# Fitting an antibody to the PB1 domain of neutrophil cytosol factor 2

A tyrosine sits in a loop of the PB1 domain of human neutrophil cytosol factor 2, offering a binder both an aromatic face and a hydroxyl. Around it lie lysines, an arginine, a stretch of helix and the domain's first strand. This patch was the target for an antibody Fv, edited by a script that always worked from the best design so far, here called the parent sequence. All structures and effects on binding were computed, not measured, and may not hold in an experiment.

Target sequence: PYTLKVHYKYTVVMKTQPGLPYSQVRDMVSKKLELRLEHTKLSYRPRDSNELVPLSEDSMKDAWGQVKNYCLTLWCENT

Starting antibody: VH: EVQLVQSGAEVKKPGASVKVSCKASGYTSTFNYVHWVRQAPGQGLEWIGGIYLFSGTAKYRRKFQGRVTMTADTSTSTVYMELSSLRSEDTAVYYCTRDAPLGDQYYPAYWGQGTLVTVSS VL: DVQVTQSPSSLSASVGDRVTITCRSSQSLVDDLGYNQLSWYLHKPGKAPQLLIYGASSRASGVPDRFSGSGSGTDFTLTISSLQPEDFATYYCLQNYDDLYTFGQGTKVEIK

The predicted pose of the binder on its target:
């Protein structure tokens, strides 16, 4: 199991499994934050970048490549 | 069970490079780290660096930065460590180790048999 | 950089003795989920290191009950309750709290 850390208005941490698809990761975040994610944006930070990139079905594999010490870090923002 | 088999002993001259391989057998996942650890004669265990197999991204202890390169070939389940600009102080037994999930965290648990690298004039 | 320091550097003991080795970290090793990122290894010349204790206090599979670990945060202890002939070896703690792992300097346990 990995650690999933999500920075929202507050930071939450939870257990996850590596390689999960976007929809499952999104559902885990929604449950942990007790939010409906229709009005939020999930993002991750690529290595060597100061820019956040939207998390999506297409970007999820790249996001798993950014894991550091068994931890995936995401950012959640209201839209 | 995971087993790690390393390449054979090496004798090198100062200034040369050495490349040690570490082949995994059994079930292995790319969502894992492999580390290299050495022990010089009369010294303790020293972590050199580790590589995240999924991305191929490596981190090295500062003293080795610039002299060490770790790579992975996931098609052959083999990890390599290359150490350049060898000095007599680099004479050591080099181990690869693979993390295992234990409890809810990861710890080095599978170890190769070690590779003796001797650097002499 | 996270530093870990073992004590003592070496000790002499007899079969049947209780042995205690300490490991002190320069910072807390408790991760975001509350787990101590500290493990203990046994190492004999000519053999690969062997994991004894993970998460500060959990025994690895196949490790005899005489080995136990305790502590949290910055101070950790490995205890061998009744030393056996096969336990004469060098012991290391390892921190894996961050992505730059650190071994302690080692503690050599020798026959008295």
């Amino acid at each position: 199991p990995y650690t999933l850390k999500v920075h929202y208005k507050y930071t939450v941490v939870m257990k996850t499994q590596p390689g999960l698809p976007y929809s499952q990761v999104r559902d885990m975040v929604s449950k942990k934050l007790e939010l409906r994610l229709e009005h939020t944006k999930l993002s991750y930070r690529p290595r060597d970048s100061n820019e956040l990139v939207p998390l999506s079905e297409d970007s999820m594999k790249d996001a798993w490549g950014q894991v550091k010490n068994y931890c995936l870090t995401l950012w959640c923002e209201n839209t | 069970e995971v087993q790690l088999v390393q390449s054979g002993a090496e004798v090198k001259k100062p200034g040369a490079s050495v490349k040690v391989s570490c082949k995994a057998s059994g079930y292995t996942s790319t969502f894992n780290y492999v580390h290299w650890v050495r022990q010089a004669p009369g010294q303790g265990l020293e972590w050199i660096g580790g590589i995240y197999l999924f991305s191929g991204t490596a981190k090295y202890r500062r003293k080795f930065q610039g002299r060490v390169t770790m790579t992975a070939d996931t098609s052959t389940s083999t990890v390599y460590m290359e150490l350049s600009s060898l000095r007599s102080e680099d004479t050591a037994v080099y181990y690869c180790t693979r993390d295992a999930p234990l409890g809810d965290q990861y710890y080095p648990a599978y170890w190769g048999q070690g590779t003796l690298v001797t650097v002499s004039s | 950089d996270v530093q870990v320091t073992q004590s003592p550097s070496s000790l002499s003991a007899s079969v049947g003795d209780r042995v205690t080795i300490t490991c002190r970290s320069s910072q807390s090793l408790v991760d975001d989920l509350g787990y101590n990122q500290l493990s203990w290894y046994l190492h004999k010349p000519g053999k690969a290191p062997q994991l004894l204790i993970y998460g500060a206090s959990s025994r690895a599979s196949g490790v005899p009950d005489r080995f136990s670990g305790s502590g949290s945060g910055t101070d950790f202890t490995l205890t061998i309750s009744s030393l056996q002939p096969e336990d004469f070896a060098t012991y290391y703690c390892l921190q894996n709290y961050d992505d730059l792992y650190t071994f302690g300097q080692g503690t050599k346990v020798e026959i008295k």

Numbering runs sequentially along each chain and follows no antibody scheme. Antibody residues are marked heavy or light, and all others belong to the target.

The loop tyrosine is Y70. In the starting model it was surrounded by heavy N32, heavy Y33, heavy D99 and heavy Y106. CDR-H2 lay against the helix carrying K61, W64 and G65, while the light chain reached the strands around K5 and V13 and the loop at K68 and N69.

## Trial 1: heavy F31Y, light D32V and light L33Q

Combining heavy F31Y with light D32V and light L33Q was predicted to weaken binding. Heavy Y31, in CDR-H1, kept the phenylalanine's contacts with Y2, P18 and G19. In CDR-L1, light V32 still touched V13 but could not form the aspartate's salt bridge to K5, and light Q33 traded contact with V13 and M14 for a hydrogen bond to T3. The light-chain losses seemed the likelier cause, though no edit was tested alone. The parent sequence stayed as it was.

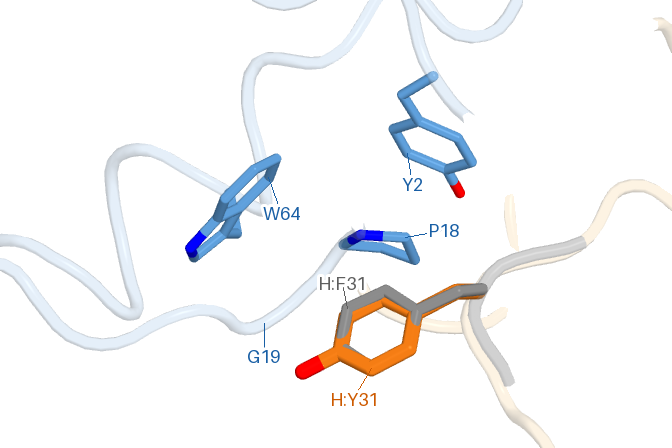
Heavy F31Y, with the old side chain in gray, the new one in orange, and target Y2, P18, G19 and W64 in blue. In every panel, a dashed line is a polar contact in that particular model; only those that persist from model to model count as bonds in the text.

## Trial 2: light D99E

Light D99E, in CDR-L3, was computed to be favorable. The aspartate had rested against K68, whereas the glutamate reached N69 as well. Glutamate carries the same charge on a side chain one carbon longer, and that reach probably suited this basic part of the target. The edit entered the parent sequence.

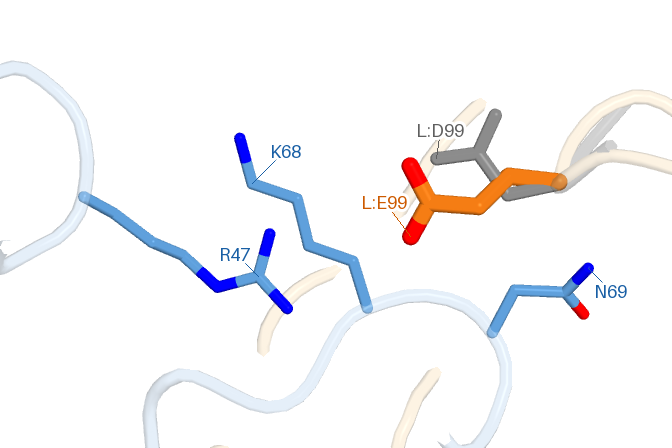
Light D99E beside target R47, K68 and N69.

## Trial 3: heavy Y33F, F54Y and P101E

Together, heavy Y33F, heavy F54Y and heavy P101E were predicted to be neutral. Heavy F33, in CDR-H1, held on to Y70 but let go of N69. Heavy Y54, in CDR-H2, moved from K61 and G65 toward Y2 and P18 and hydrogen-bonded to the W64 backbone. Heavy E101, in CDR-H3, met P1, where the proline had made no steady contact.

Nearby, heavy N32 lost its hydrogen bond to Y70, and heavy Y52 switched from bonding with Y2 to the backbone of N69 and Y70. Gains and losses may have cancelled. The set was not kept.

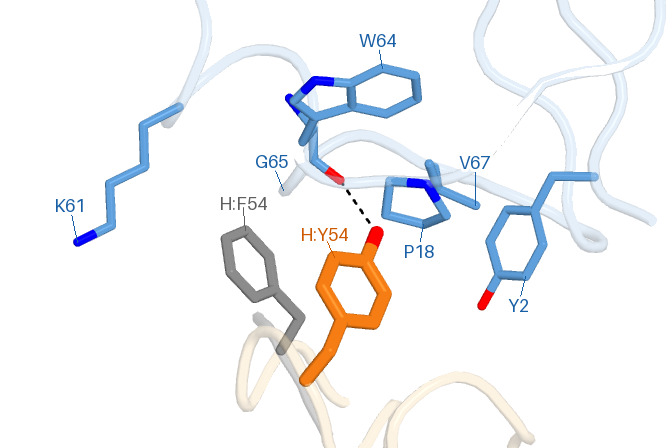
Heavy F54Y among target Y2, P18, K61, W64, G65 and V67.

## Trial 4: heavy F54Y

On its own, heavy F54Y was predicted to strengthen binding slightly. The phenylalanine had lain across K61, W64 and G65. The tyrosine stayed against W64 and G65 and formed a hydrogen bond to the K61 backbone, so its hydroxyl plausibly added a polar anchor to a ring that already fitted the helix. It was carried forward.

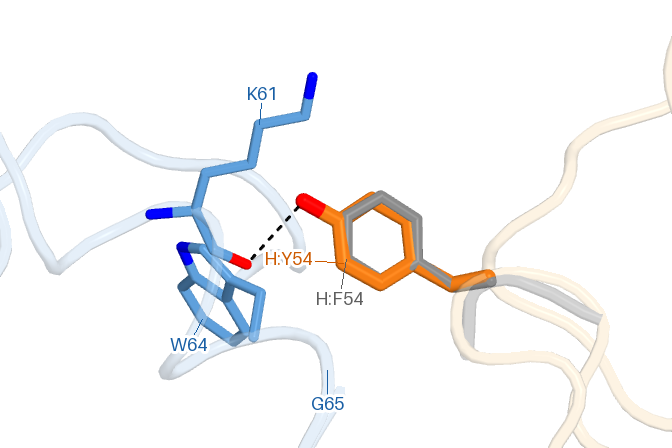
Heavy F54Y with target K61, W64 and G65.

## Trial 5: heavy T57E

Heavy T57E, in CDR-H2, left predicted binding about the same. Threonine had touched R47, and glutamate added a salt bridge to it. By now light E99 also paired with R47 in the parent sequence's model, so another acid may have gained too little to repay the cost of shedding water. The edit was dropped.

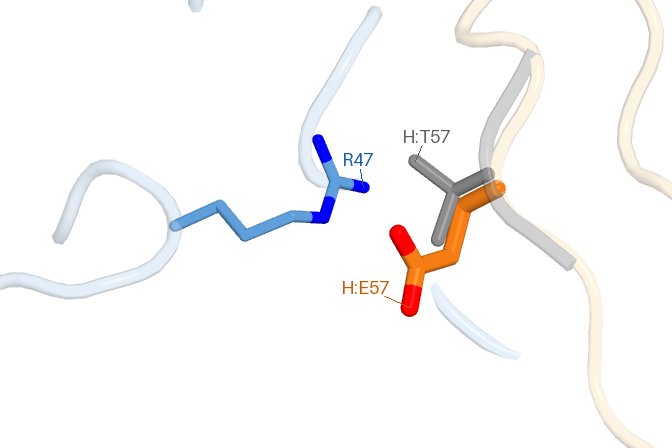
Heavy T57E next to target R47.

## Trial 6: light E99D

The reversion light E99D was computed to be unfavorable. The shorter side chain kept its contact with K68 but lost both N69 and the salt bridge to R47. As in trial 2, this suggested that the charge was most useful when it could extend far enough. Glutamate remained in the parent sequence.

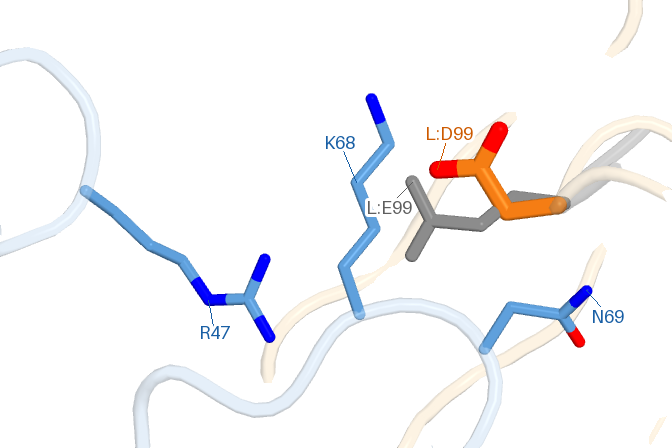
Light E99D with target R47, K68 and N69.

## Trial 7: light E99W

Light E99W was predicted to be strongly deleterious. Tryptophan also touched only K68, giving up N69 and the R47 salt bridge, while heavy Y52 lost its contacts with the helix and light L33 left T3. A bulky, uncharged ring probably removed the electrostatic benefit and disturbed the wider fit too. It was not adopted.

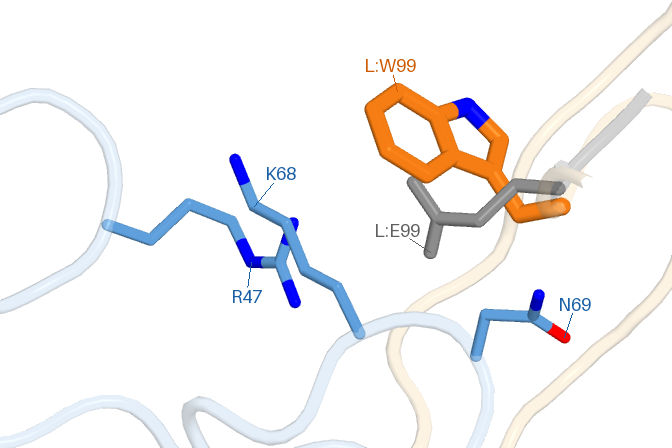
Light E99W near target R47, K68 and N69.

## Trial 8: heavy N32Y, T57S and P101E

Heavy N32Y, heavy T57S and heavy P101E were jointly predicted to be beneficial. Heavy Y32 only grazed Y2 and Y70, without the asparagine's hydrogen bond to Y70. Heavy S57 touched R47 much as threonine had, and heavy E101 gained contact with P1. That new contact was a possible source of the gain, but the trial could not separate the edits. All three joined the parent sequence.

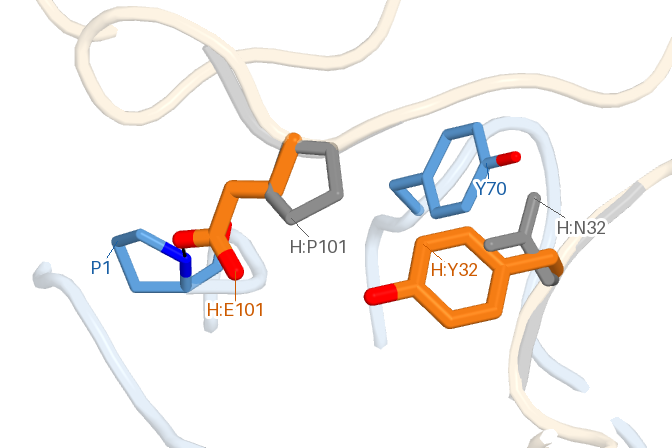
Heavy N32Y and heavy P101E with target P1 and Y70.

## Trial 9: heavy S29D, heavy Y33F and light L100I

The combination of heavy S29D, heavy Y33F and light L100I was predicted to strengthen binding. Heavy position 29 and light position 100 had no steady target contact before or after. Heavy F33 stayed against Y70 and kept its backbone hydrogen bond there, but lost the tyrosine's contact with N69, including a hydrogen bond. Meanwhile, heavy Y52 regained G65. Removing the hydroxyl may have let neighboring residues settle, though the contacts explained little. The set was carried forward.

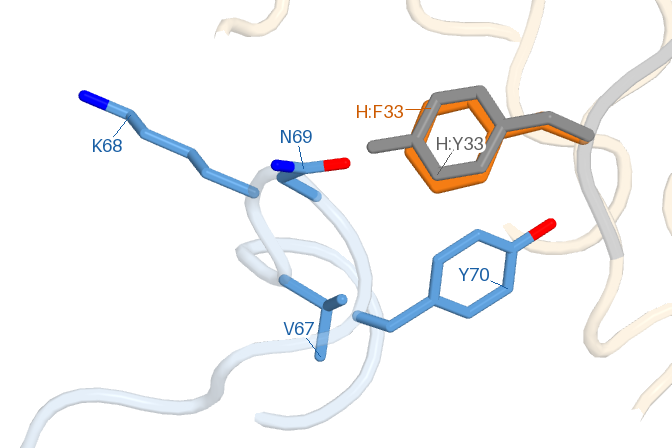
Heavy Y33F beside target V67, K68, N69 and Y70.

## Trial 10: heavy F33I, Y52V and S57W

Heavy F33I, heavy Y52V and heavy S57W were computed to be highly unfavorable as a group. Heavy I33 preserved the contacts with Y70. Heavy V52, in CDR-H2, lost the tyrosine's hydrogen bond to Y2 and its contact with G65 and V67. Heavy W57 leaned on R47 and K68 but lacked the serine's hydrogen bond to R47. The missing ring at heavy position 52 was a natural suspect, although any of the edits could have contributed. None was kept.

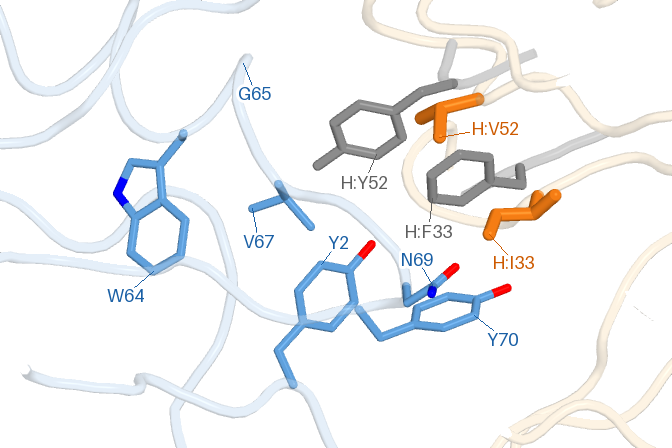
Heavy F33I and heavy Y52V with target Y2, W64, G65, V67, N69 and Y70.

## Trial 11: heavy F33Y, heavy E101P and light Y101L

With heavy F33Y, heavy E101P and light Y101L, binding was predicted to weaken greatly. Heavy Y33 recovered its hydrogen bond to the N69 backbone. However, heavy P101 lost P1, as did heavy Y106, and light L101, in CDR-L3, lacked the tyrosine's faint contact with N69 and Y70. Proline may have reshaped CDR-H3, but its share of the effect was unresolved. The parent sequence was unchanged.

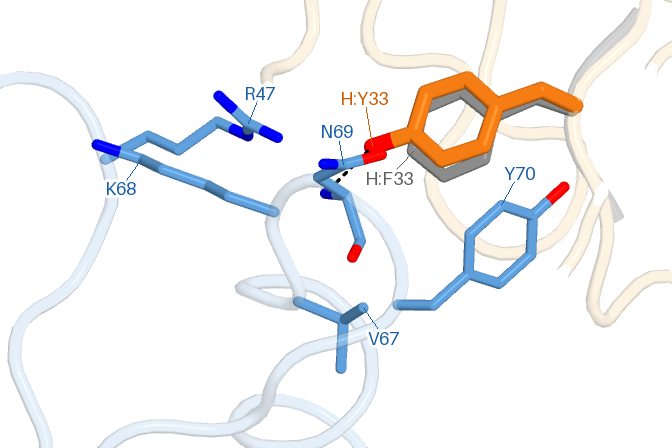
Heavy F33Y near target R47, V67, K68, N69 and Y70.

## Trial 12: heavy F33Y

Alone, heavy F33Y was predicted to be deleterious. Tyrosine again touched N69 and bonded to its backbone, while heavy Y52 lost G65, mirroring trial 9. An added hydrogen bond need not be a net gain: burying the hydroxyl may have cost more than the bond returned, or nudged a neighbor aside. Phenylalanine stayed, now supported by a direct comparison.

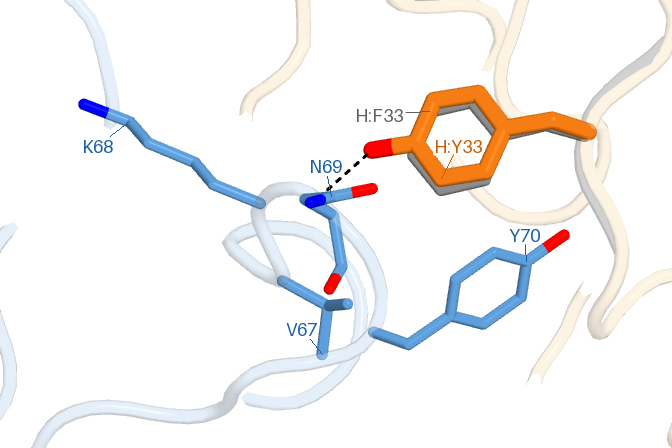
Heavy F33Y with target V67, K68, N69 and Y70.

## Trial 13: heavy Y106M

Heavy Y106M, in CDR-H3, was computed to be very unfavorable. The tyrosine had spanned P1, Y2 and Y70, linking the target's first strand to its loop. With methionine, the antibody could not be placed reliably, so its new contacts were unknown. A narrow, flexible side chain presumably could not stand in for the broad ring. The edit was discarded.

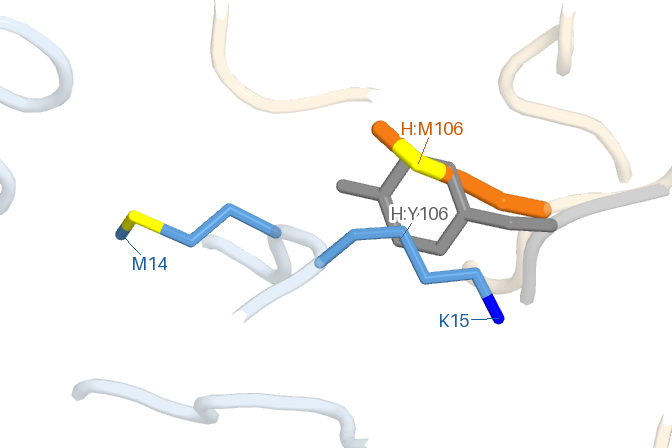
Heavy Y106M, with the old binder laid onto the new pose and target M14 and K15 drawn.

## Trial 14: heavy Y52V

Heavy Y52V by itself was predicted to weaken binding sharply. Valine only brushed Y2, without the hydrogen bond, and no longer reached G65 or V67. Heavy Y54 also lost its bond to K61 and shifted toward Y2 and P18, perhaps into the vacated space. This edit was enough to produce a large predicted loss like that in trial 10, and the tyrosine was retained.

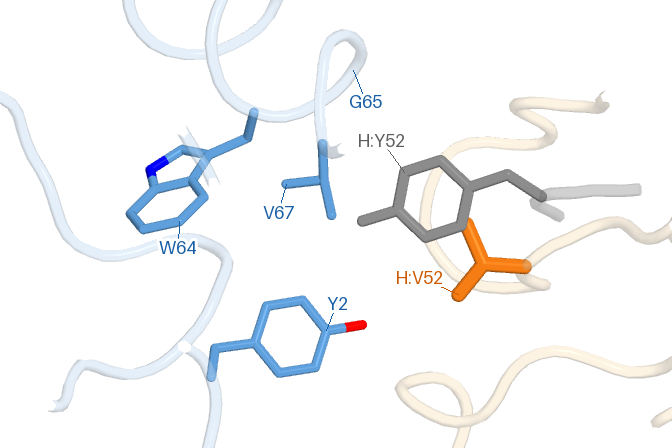
Heavy Y52V among target Y2, W64, G65 and V67.

## Trial 15: heavy D99F

Heavy D99F, in CDR-H3, was predicted to be severely deleterious. The aspartate had sat against Y70 and hydrogen-bonded to it. Phenylalanine's side chain cannot make that bond and probably crowded the site, but the modelled complex was too uncertain to show how. The parent sequence kept its aspartate.

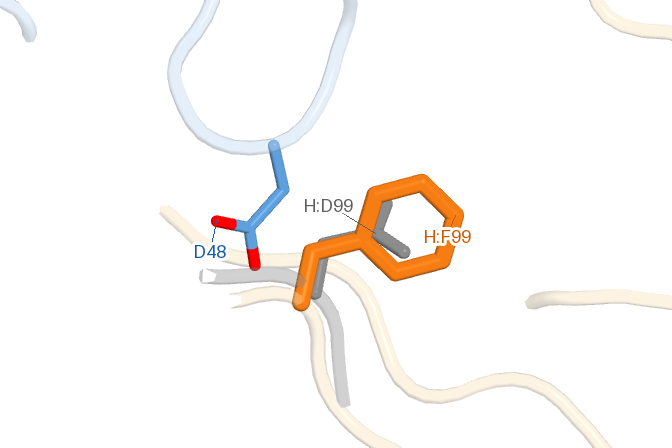
Heavy D99F, with the old binder laid onto the new pose and target D48 drawn.

## Trial 16: heavy E101P, light Q37L and light Y101L

Heavy E101P with light Q37L and light Y101L was computed to be unfavorable. Heavy P101 kept only a trace of the glutamate's contact with P1, and heavy D104 and heavy Y106 lost theirs. Light L37 newly skimmed N69, while light L101 lost the glancing contact with N69 and Y70. As in trial 11, a looser fit around P1 was a plausible cause, but both trials also removed light Y101. These edits were not kept.

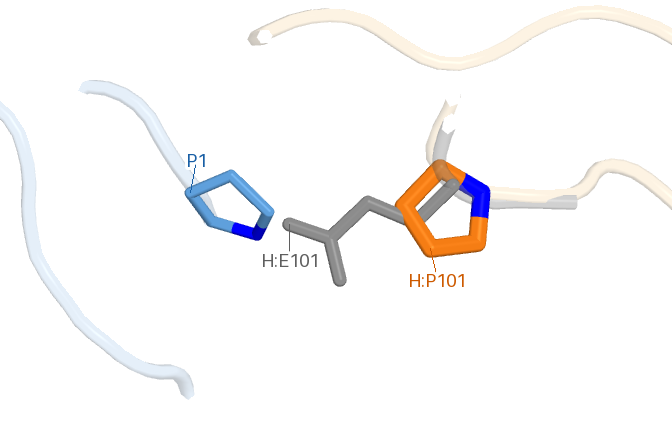
Heavy E101P beside target P1.

## The resulting design

The best design was the parent sequence established in trial 9. It carried S29D, N32Y, Y33F, F54Y, T57S and P101E on the heavy chain, and D99E and L100I on the light chain. It was predicted to bind far better than the start, with a confidently modelled interface.

Final antibody: VH: EVQLVQSGAEVKKPGASVKVSCKASGYTDTFYFVHWVRQAPGQGLEWIGGIYLYSGSAKYRRKFQGRVTMTADTSTSTVYMELSSLRSEDTAVYYCTRDAELGDQYYPAYWGQGTLVTVSS VL: DVQVTQSPSSLSASVGDRVTITCRSSQSLVDDLGYNQLSWYLHKPGKAPQLLIYGASSRASGVPDRFSGSGSGTDFTLTISSLQPEDFATYYCLQNYDEIYTFGQGTKVEIK

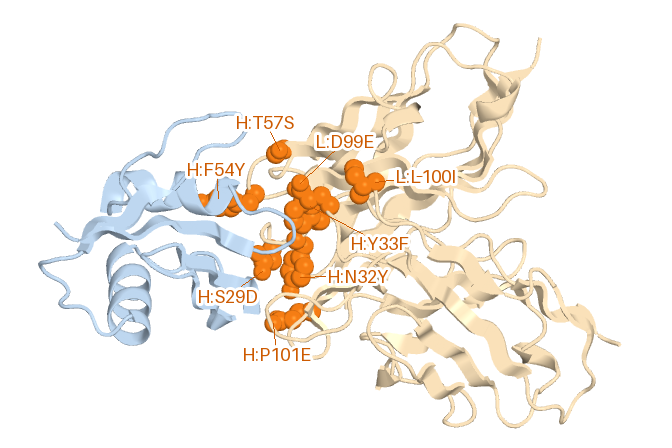
The whole final complex, with the target in pale blue, the binder in pale orange, and side chains that differ from the start as orange spheres.

## What this target wants from a binder

The predictions favored an aromatic core around Y70 and Y2. It included heavy Y106 spanning P1, Y2 and Y70, and heavy Y52 bonding to Y2 while covering G65 and V67, with the small, polar heavy D99 as a partner for Y70. The value of a hydroxyl depended on its location: phenylalanine was preferred at heavy position 33, and tyrosine slightly preferred at heavy position 54, against the helix.

At the basic rim, the predictions favored glutamate at light position 99, long enough to reach R47 as well as K68. The best model also paired light D32 with K5 and heavy D104 with K15, and placed light L33 against V13 and heavy E101 against P1, though none of these was tested alone. Another acid facing R47, at heavy position 57, brought no predicted gain.

The changes to avoid, according to the predictions, were replacing the rings at heavy positions 52 and 106 with smaller nonaromatic side chains, putting a bulky aromatic at position 99 of either chain, and shortening light E99 to aspartate.